Design review of a nanobody against an arthropod PNT domain-containing protein

The target is a PNT domain-containing protein from Arthropoda: MPAQVPPLTPGTNKKMTEALKASFASWEKEQIKLNIVKDPREWNETAVEHWLSWAIREFSLEGVKLQQFCMRGKDICAMGKEAFLARAPPFMGDILWEHLEILQKGVEYTDCYPP

The starting nanobody, numbered sequentially rather than by an antibody scheme: EVKLVESGGGLVQPGGSLRLSCAASGSLSDAFIIGWYRQTPGKQRDLVADILSSGKIIYGDSVKGRFTISRDNTKNTVYLQMNSLKPEDTAVYYCYGLFRGDGGYWGQGTQVTVSS

Predicted complex (target, then binder):
């Protein structure tokens, strides 16, 4: 049975972003368990694979194929949204891209405002 | 700054072949990703084929086995050989490159039309 993901619109995208933030604890637990660094630009291919596997399970991302993302995090973060979305089914890639941006912002905020 | 210029698009019958070229103004040895994407009206761009800096090639599922990407670094040109073309391959084909220190660049696109 395929998972139902609402279409992403400007209003729906905002709600999806809020739901994604509520799931941060799940990724943070997985990240710590697998000893994956926080900054996605520093991820090797294996770390990218772990992140995608987690996201596919967490959000039931049908049609997302790991083979389409066999590259390092630096390249994924740098390729731009359009090239990133081109390798995933509509709307499934948007969830991944949004989480990736949130992770990058988390690192940037920490660097600018140290404890 | 890098410019990417596609050529070789056109009208072809189903089952036919076509070869696209993309000339880059910058060195392809500086490309982390170089490849081809395609777009039909009203849809997002779809990956056709990428060559990564490691030499690894990633094909979109719908073209695997029928299309072949290659490059010639001495000519700063990347190629897409398209065989067994189908009407659903009709699209604007874009060259894309992610270059060291510069981010990603898109070409202007070349139209491929597969029609009986």
């Amino acid at each position: 049975m395929p998972a139902q993901v609402p279409p992403l619109t400007p209003g729906t995208n905002k709600k999806m972003t809020e739901a994604l933030k509520a799931s941060f604890a799940s990724w943070e637990k997985e990240q710590i368990k697998l000893n994956i660094v926080k900054d996605p630009r520093e991820w090797n291919e294996t770390a990218v694979e772990h992140w995608l596997s987690w996201a596919i399970r967490e959000f039931s991302l049908e049609g997302v194929k790991l083979q389409q993302f066999c590259m390092r995090g630096k390249d994924i973060c740098a390729m731009g949204k359009e090239a990133f979305l081109a390798r995933a089914p509509p709307f499934m890639g948007d969830i991944l891209w949004e989480h990736l941006e949130i992770l990058q912002k988390g690192v940037e905020y920490t660097d600018c405002y140290p404890p | 700054e890098v410019k990417l210029v596609e050529s070789g698009g056109g009208l072809v019958q189903p089952g036919g072949s076509l070869r696209l070229s993309c000339a880059a103004s910058g060195s392809l040895s500086d490309a982390f990703i170089i490849g081809w994407y395609r777009q039909t009206p009203g849809k997002q761009r779809d990956l056709v084929a990428d060559i990564l800096s490691s030499g690894k090639i990633i094909y979109g599922d719908s073209v695997k086995g029928r299309f072949t990407i290659s490059r010639d670094n001495t000519k700063n040109t990347v190629y897409l050989q398209m065989n067994s073309l189908k009407p659903e391959d009709t699209a604007v084909y874009y060259c894309y490159g992610l270059f060291r220190g510069d981010g990603g660049y898109w070409g202007q696109g070349t139209q491929v039309t597969v029609s009986s």

All structures and outcomes here are computed, so statements about binding describe the predicted quality of an interface that no experiment has tested.

Trial 1 makes I33V in the starting design, which serves as the first reference. The binder's Ile33, in CDR1, rests against the target's Met79. The variant is a far poorer predicted binder and is dropped. It has no reliable placement on the target, so its contacts cannot be read. Valine is just one carbon smaller, which suggests that the reach of isoleucine toward the methionine matters.

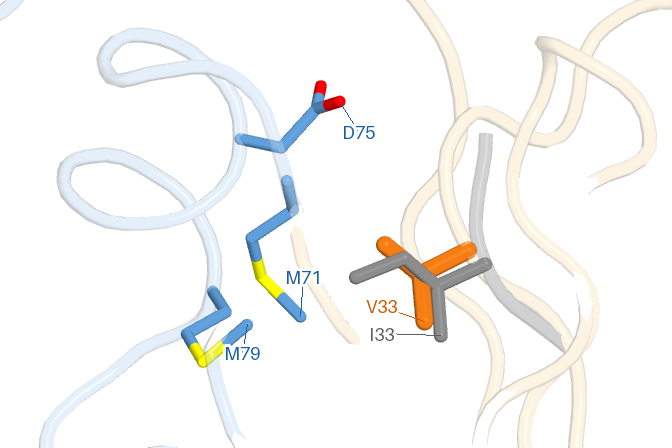
I33V beside target Met71, Asp75 and Met79, with the old side chain in gray, the new one in orange and target residues in blue. The close-ups each come from a single predicted structure, whose polar contacts are dashed; only those that persist from model to model count as bonds in the text.

Trial 2 tests D50T in CDR2, where the binder's Asp50 forms a salt bridge with target Arg87. The mutation is predicted to diminish binding sharply, and the reference stands. No dependable complex emerges. Threonine can form hydrogen bonds but carries no charge, so the likely cost is leaving the arginine without its acidic partner.

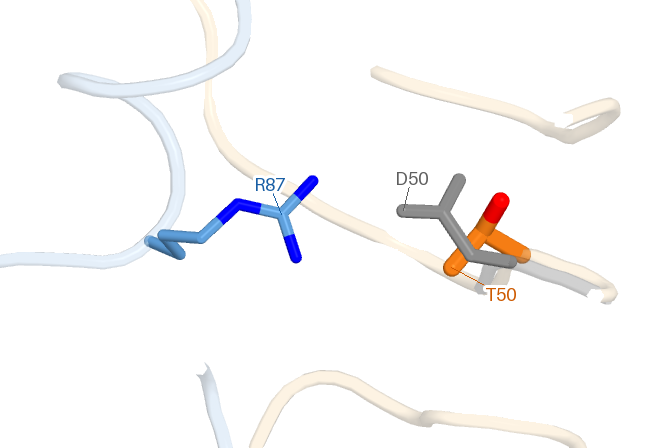
D50T near target Arg87, with the variant overlaid on the reference pose.

Trial 3 combines I58L+Y59H in CDR2. Both original residues meet target Gln68, Ile58 through side-chain packing and Tyr59 through a hydrogen bond from its backbone. The pair comes out far behind in the prediction and is discarded. Its binding geometry is uncertain. Leucine branches differently from isoleucine and may fit less well, but this trial cannot separate that effect from the change at 59.

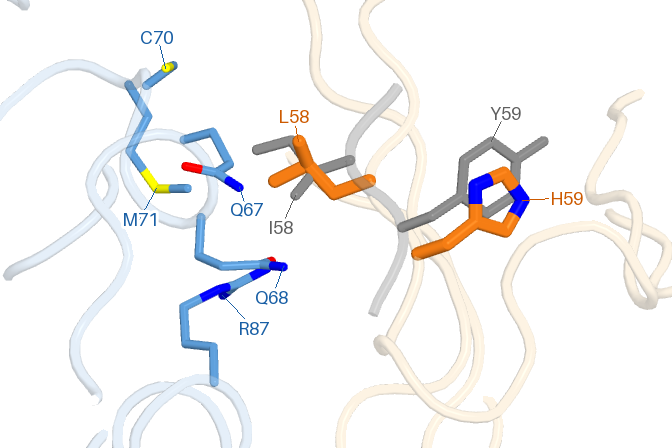
I58L+Y59H with target Gln67, Gln68, Cys70, Met71 and Arg87.

Trial 4 makes L52S+Y96W. Leu52 in CDR2 lies against target Met71, while Tyr96 in CDR3 touches target Ala83 and hydrogen-bonds to the backbone of Met79. The result is a much poorer predicted binder, and neither mutation is kept. The model cannot place it with confidence. Serine may give up a useful hydrophobic contact, tryptophan may be too large beside the target helix, or both may contribute.

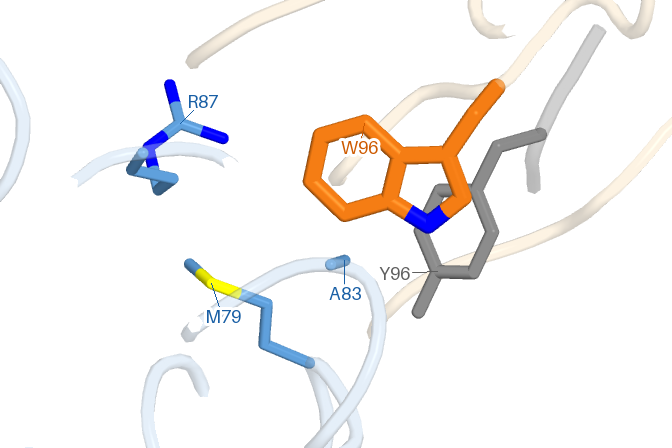
Y96W with target Met79, Ala83 and Arg87.

Trial 5 makes F32N+Y96F. Phe32 in CDR1 only grazes the target's Arg72, Lys74 and Asp75, and Tyr96 contacts target Met79 and Ala83 as before. The pair is predicted to boost binding greatly and becomes the reference.

Asn32 sits lightly against target Arg72 and Asp75. Phe96 has no hydroxyl for the backbone hydrogen bond and instead packs against both Met79 and Ala83. Elsewhere, binder Lys56 loses its hydrogen bond to the backbone of target Cys70. A small polar residue plausibly suits the charged patch, and a nonpolar ring the methionine and alanine, but neither mutation can be credited alone.

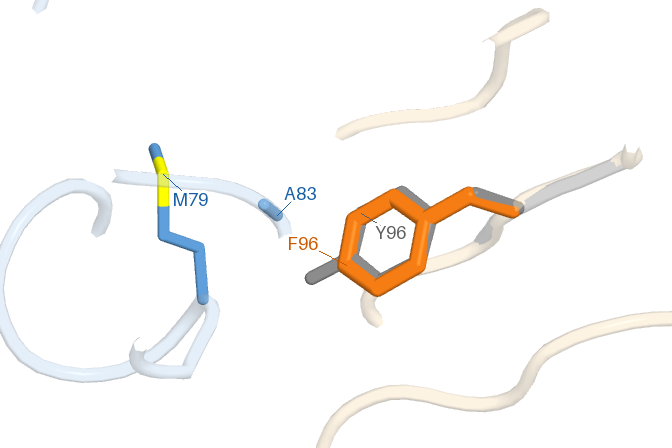
Y96F with target Met79 and Ala83.

Trial 6 introduces D50N+L98W. The binder's Asp50 pairs with target Arg87, and Leu98 in CDR3 nestles against target Asp75, Ala78 and Met79. The variant comes out far behind in the prediction and is set aside. No trustworthy binding mode is found. Asparagine keeps the shape of aspartate without its charge, which echoes trial 2, although a tryptophan crowding the helix could also explain the loss.

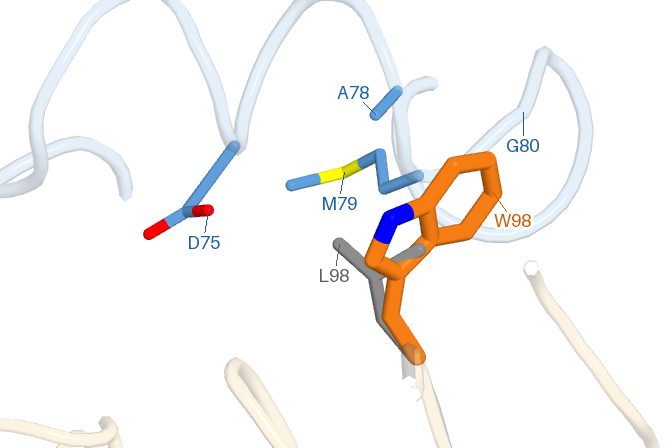
L98W overlaid on the reference pose, with target Asp75, Ala78, Met79 and Gly80.

Trial 7 tests I58S, replacing the binder isoleucine that leans on target Gln68. This gives a poorer predicted binder, so Ile58 stays. Ser58 makes only glancing contact with target Gln67, Gln68 and Arg87, and the binder's framework Leu47 no longer packs against Arg87. Serine is probably too small to fill this part of the interface.

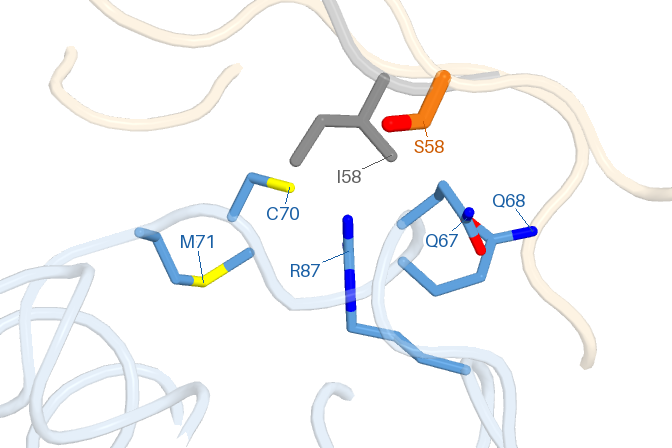
I58S with target Gln67, Gln68, Cys70, Met71 and Arg87.

Trial 8 makes N32Y, where the binder's Asn32 brushes target Arg72 and Asp75. The mutation is predicted to diminish binding greatly and is not kept. Tyr32 packs against target Lys74, and binder Lys56 regains its hydrogen bond to the target's Cys70 backbone, so the contacts do not explain the loss. The result does suggest that an aromatic ring is unwelcome at 32, and that removing Phe32 contributed in trial 5.

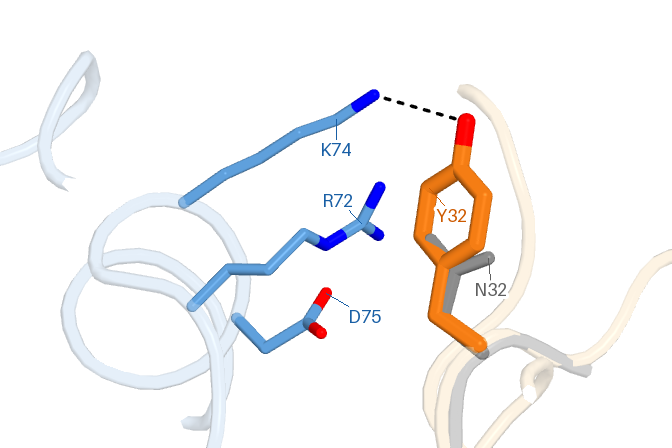
N32Y with target Arg72, Lys74 and Asp75.

Trial 9 tests L52I at the CDR2 leucine that contacts target Met71. Predicted binding is essentially unchanged, and the reference keeps Leu52. Ile52 meets the same methionine, so this hydrophobic contact appears to accept either branching pattern.

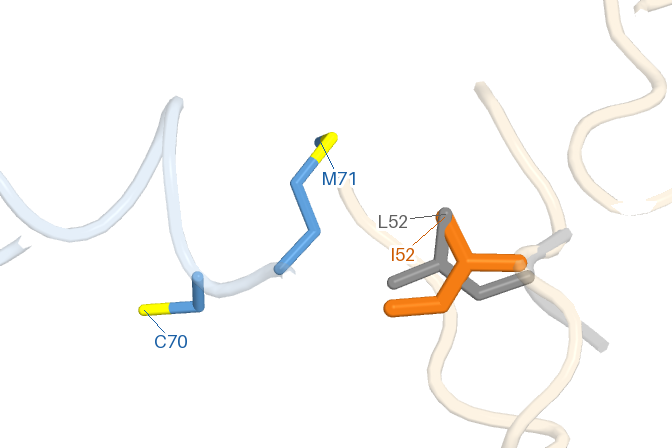
L52I with target Cys70 and Met71.

Trial 10 makes R100E in CDR3, where Arg100 has no lasting contact with the target. The variant is a better predicted binder and becomes the reference, carrying F32N and Y96F with it. Glu100 forms a salt bridge with target Lys74. The charge reversal probably helps by supplying that partner, and it may also relieve repulsion from a surface bearing both Lys74 and Arg72.

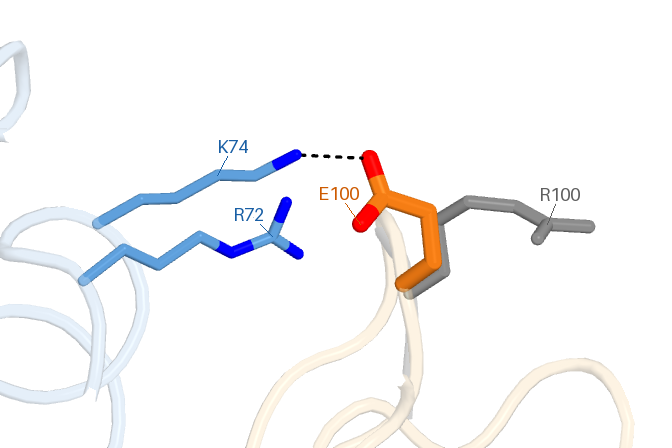
R100E with target Arg72 and Lys74.

Trial 11 combines K56R+I58H in CDR2. Lys56 forms a salt bridge with target Glu45, and Ile58 lies against target Gln68. The pair comes out level in the prediction and is not adopted. Arg56 keeps the salt bridge, packs against target Cys70 and hydrogen-bonds to its backbone. His58 touches target Gln68 and Cys70, with hydrogen bonds to the Cys70 backbone and to Arg87. These added polar contacts may only repay the cost of removing water from the groups involved.

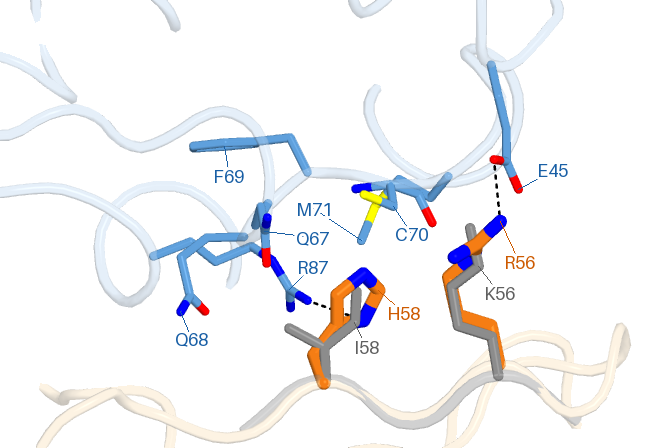
K56R+I58H among target residues including Glu45, Gln68, Cys70 and Arg87.

Trial 12 makes D50I+I58Y, changing the binder's salt-bridge partner for target Arg87 and its packing partner for target Gln68. The variant is a far poorer predicted binder and is dropped. Its position on the target is unresolved. Every variant that removes the charge at 50 has fared this way, which points to the salt bridge, though the bulk of Tyr58 may add to the damage.

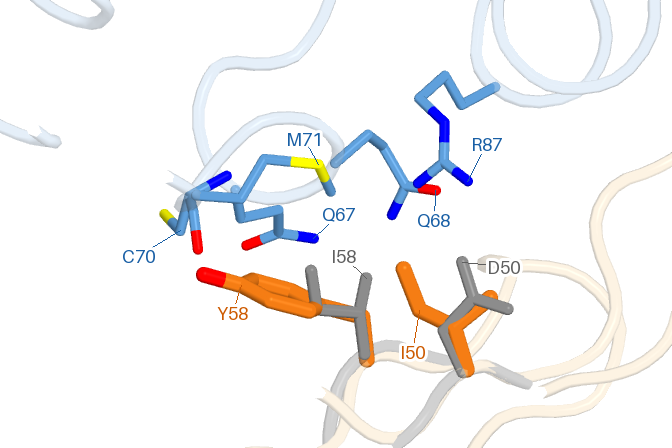
D50I+I58Y overlaid on the reference pose, with target Gln67, Gln68, Cys70, Met71 and Arg87.

Trial 13 tests S53E in CDR2, where Ser53 just reaches target Arg72. The prediction hardly moves, and Ser53 is retained. Glu53 gains a salt bridge with Arg72, but binder Asn32, which hydrogen-bonds to that arginine in the current reference, switches to target Asp75. Binder Ile33 also loses its packing against target Met79. The new charge pair seems to be offset by these nearby rearrangements.

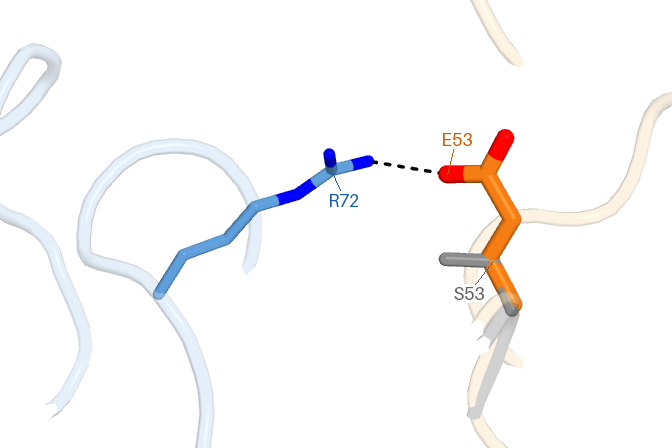
S53E with target Arg72.

Trial 14 makes F96H at the CDR3 ring that sits against target Met79 and Ala83. The variant is an equally good predicted binder, or nearly so, and Phe96 stays. His96 trades that packing for a hydrogen bond to the Met79 backbone, like the one the original tyrosine makes. Either kind of contact apparently serves here.

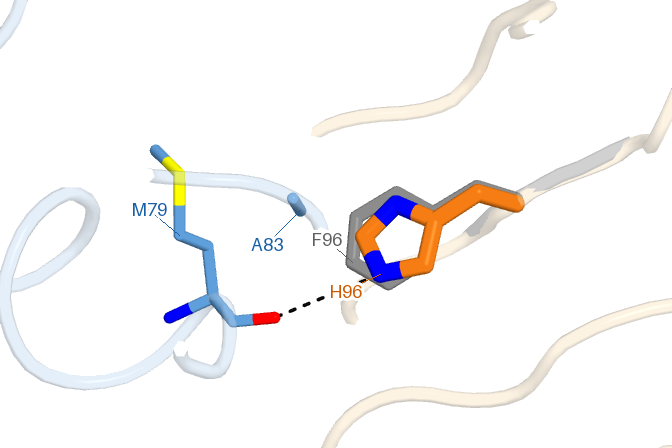
F96H with target Met79 and Ala83.

Trial 15 introduces N32K+F96D. The binder's Asn32 hydrogen-bonds to target Arg72, and its Phe96 covers target Met79 and Ala83. Together the mutations are predicted to diminish binding severely, and both are discarded. There is no credible complex to inspect. Lysine may be repelled by target Arg72 and Lys74, and aspartate would bring a charge to a nonpolar patch, so either could be responsible.

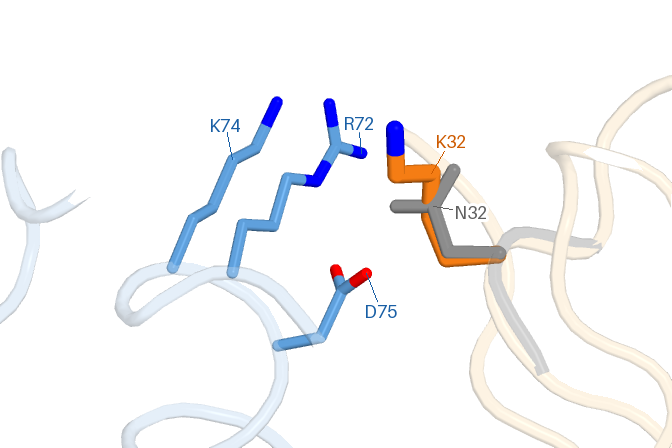
N32K overlaid on the reference pose, with target Arg72, Lys74 and Asp75.

Trial 16 tests I58N, again changing the binder side chain that rests on target Gln68. It comes out behind in the prediction, leaving the reference in place. Asn58 only skims target Gln67, Gln68 and Arg87. Farther away, binder Asn32 loses its hydrogen bond to target Arg72, and binder Ile33 and Tyr37 lose their packing against target Met79 and Ala83, respectively. As with serine, a small polar residue seems to offer too little packing, perhaps letting the whole binder shift.

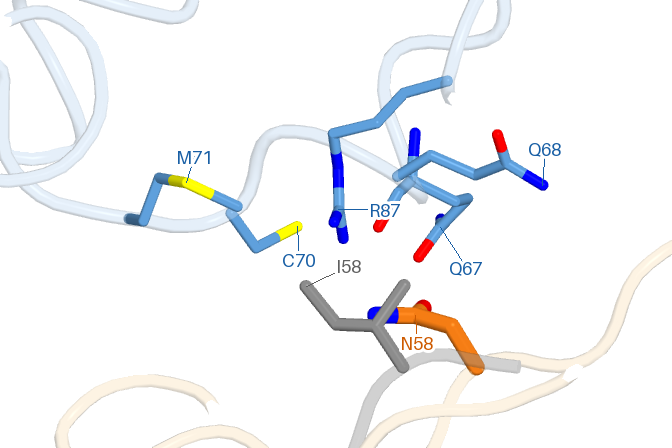
I58N with target Gln67, Gln68, Cys70, Met71 and Arg87.

Trial 17 makes S53A, removing the hydroxyl from the binder serine at the edge of target Arg72. Predicted binding stays about the same, and the mutation is not carried forward. Ala53 has no persistent contact with the target. Taken with the glutamate result, this suggests that position 53 contributes little.

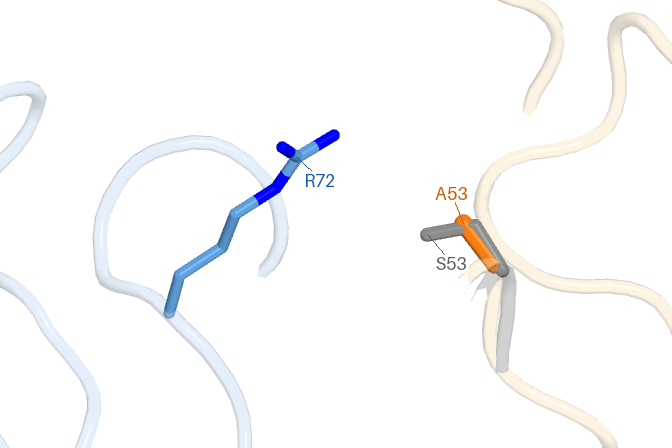
S53A with target Arg72.

Trial 18 combines Y59H+F96M. The backbone of binder Tyr59 hydrogen-bonds to target Gln68, and binder Phe96 contacts target Met79 and Ala83. The pair roughly ties with the reference in the prediction and does not replace it. His59 keeps the backbone bond, which needs no particular side chain, while Met96 makes only faint contact with Ala83. The contacts do not explain why the lost packing costs so little. Tolerance of His59 casts suspicion on I58L in trial 3, although the surrounding sequence differs.

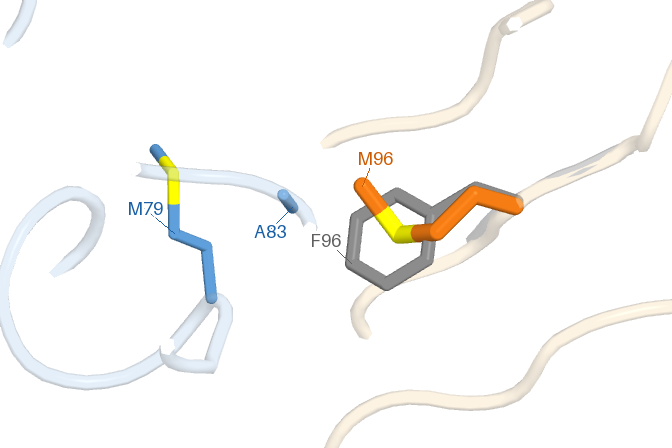
F96M with target Met79 and Ala83.

Trial 19 tests K56R alone, at the binder lysine paired with target Glu45. It is predicted to leave binding much as it is, so Lys56 remains. Arg56 preserves the salt bridge and again adds packing against target Cys70 and a hydrogen bond to its backbone. As in trial 11, extra contact with Cys70 appears to bring no net benefit.

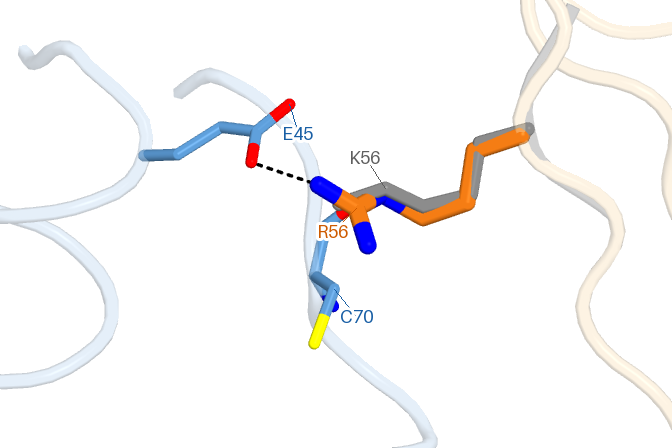
K56R with target Glu45 and Cys70.

The best design overall is the reference from trial 10, F32N+Y96F+R100E, a far better predicted binder than the starting nanobody, with a confidently modelled interface.

Its sequence is: EVKLVESGGGLVQPGGSLRLSCAASGSLSDANIIGWYRQTPGKQRDLVADILSSGKIIYGDSVKGRFTISRDNTKNTVYLQMNSLKPEDTAVYYCFGLFEGDGGYWGQGTQVTVSS

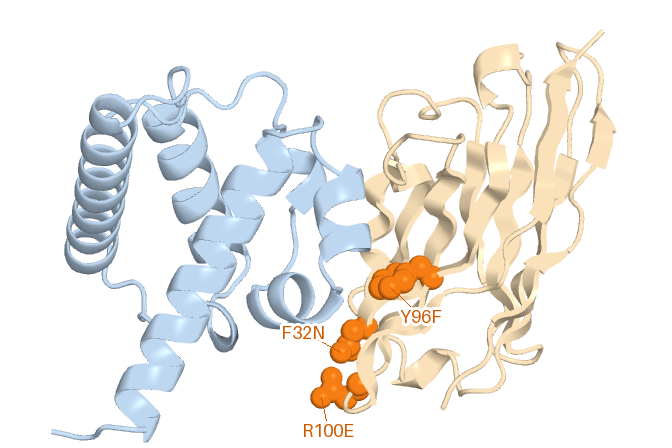
The whole final complex, with the target in pale blue, the binder in pale orange and the side chains changed by F32N+Y96F+R100E as orange spheres.

Against this target, the predictions favor acidic binder residues facing Arg87 and Lys74. Asp50 appears central to the first pairing, and Glu100, which supplies the second, is the only gain traced to a single mutation. Lysine and arginine serve equally at binder position 56, opposite target Glu45. At position 32, beside target Arg72 and Asp75, the small neutral asparagine is preferred.

The predictions also favor close hydrophobic packing around the target's methionines: binder Ile33 and Leu98 at Met79, and leucine or isoleucine at 52 against Met71. Binder position 96 accepts phenylalanine or histidine, and methionine at least alongside His59. Position 58 seems to need a side chain that fits against target Gln68, as isoleucine does, or histidine in the company of Arg56.

The binder's framework carries much of the remaining modelled interface. Tyr37, Gln44, Arg45, Leu47 and Trp106 engage the target between Glu82 and Pro90, and Asp61 pairs with target Lys65. None of these binder residues is varied here, so keeping them is a precaution.

The predictions argue against removing the charge at binder position 50, shortening Ile33, placing a small polar residue at 58 or putting an aromatic ring at 32. Lys32, Ser52, Leu58, Tyr58, Trp96, Asp96 and Trp98 are suspect, but each appears only in a pair of mutations. Added contacts alone are a weak guide, since those made by Glu53 and Arg56 leave predicted binding about where it is.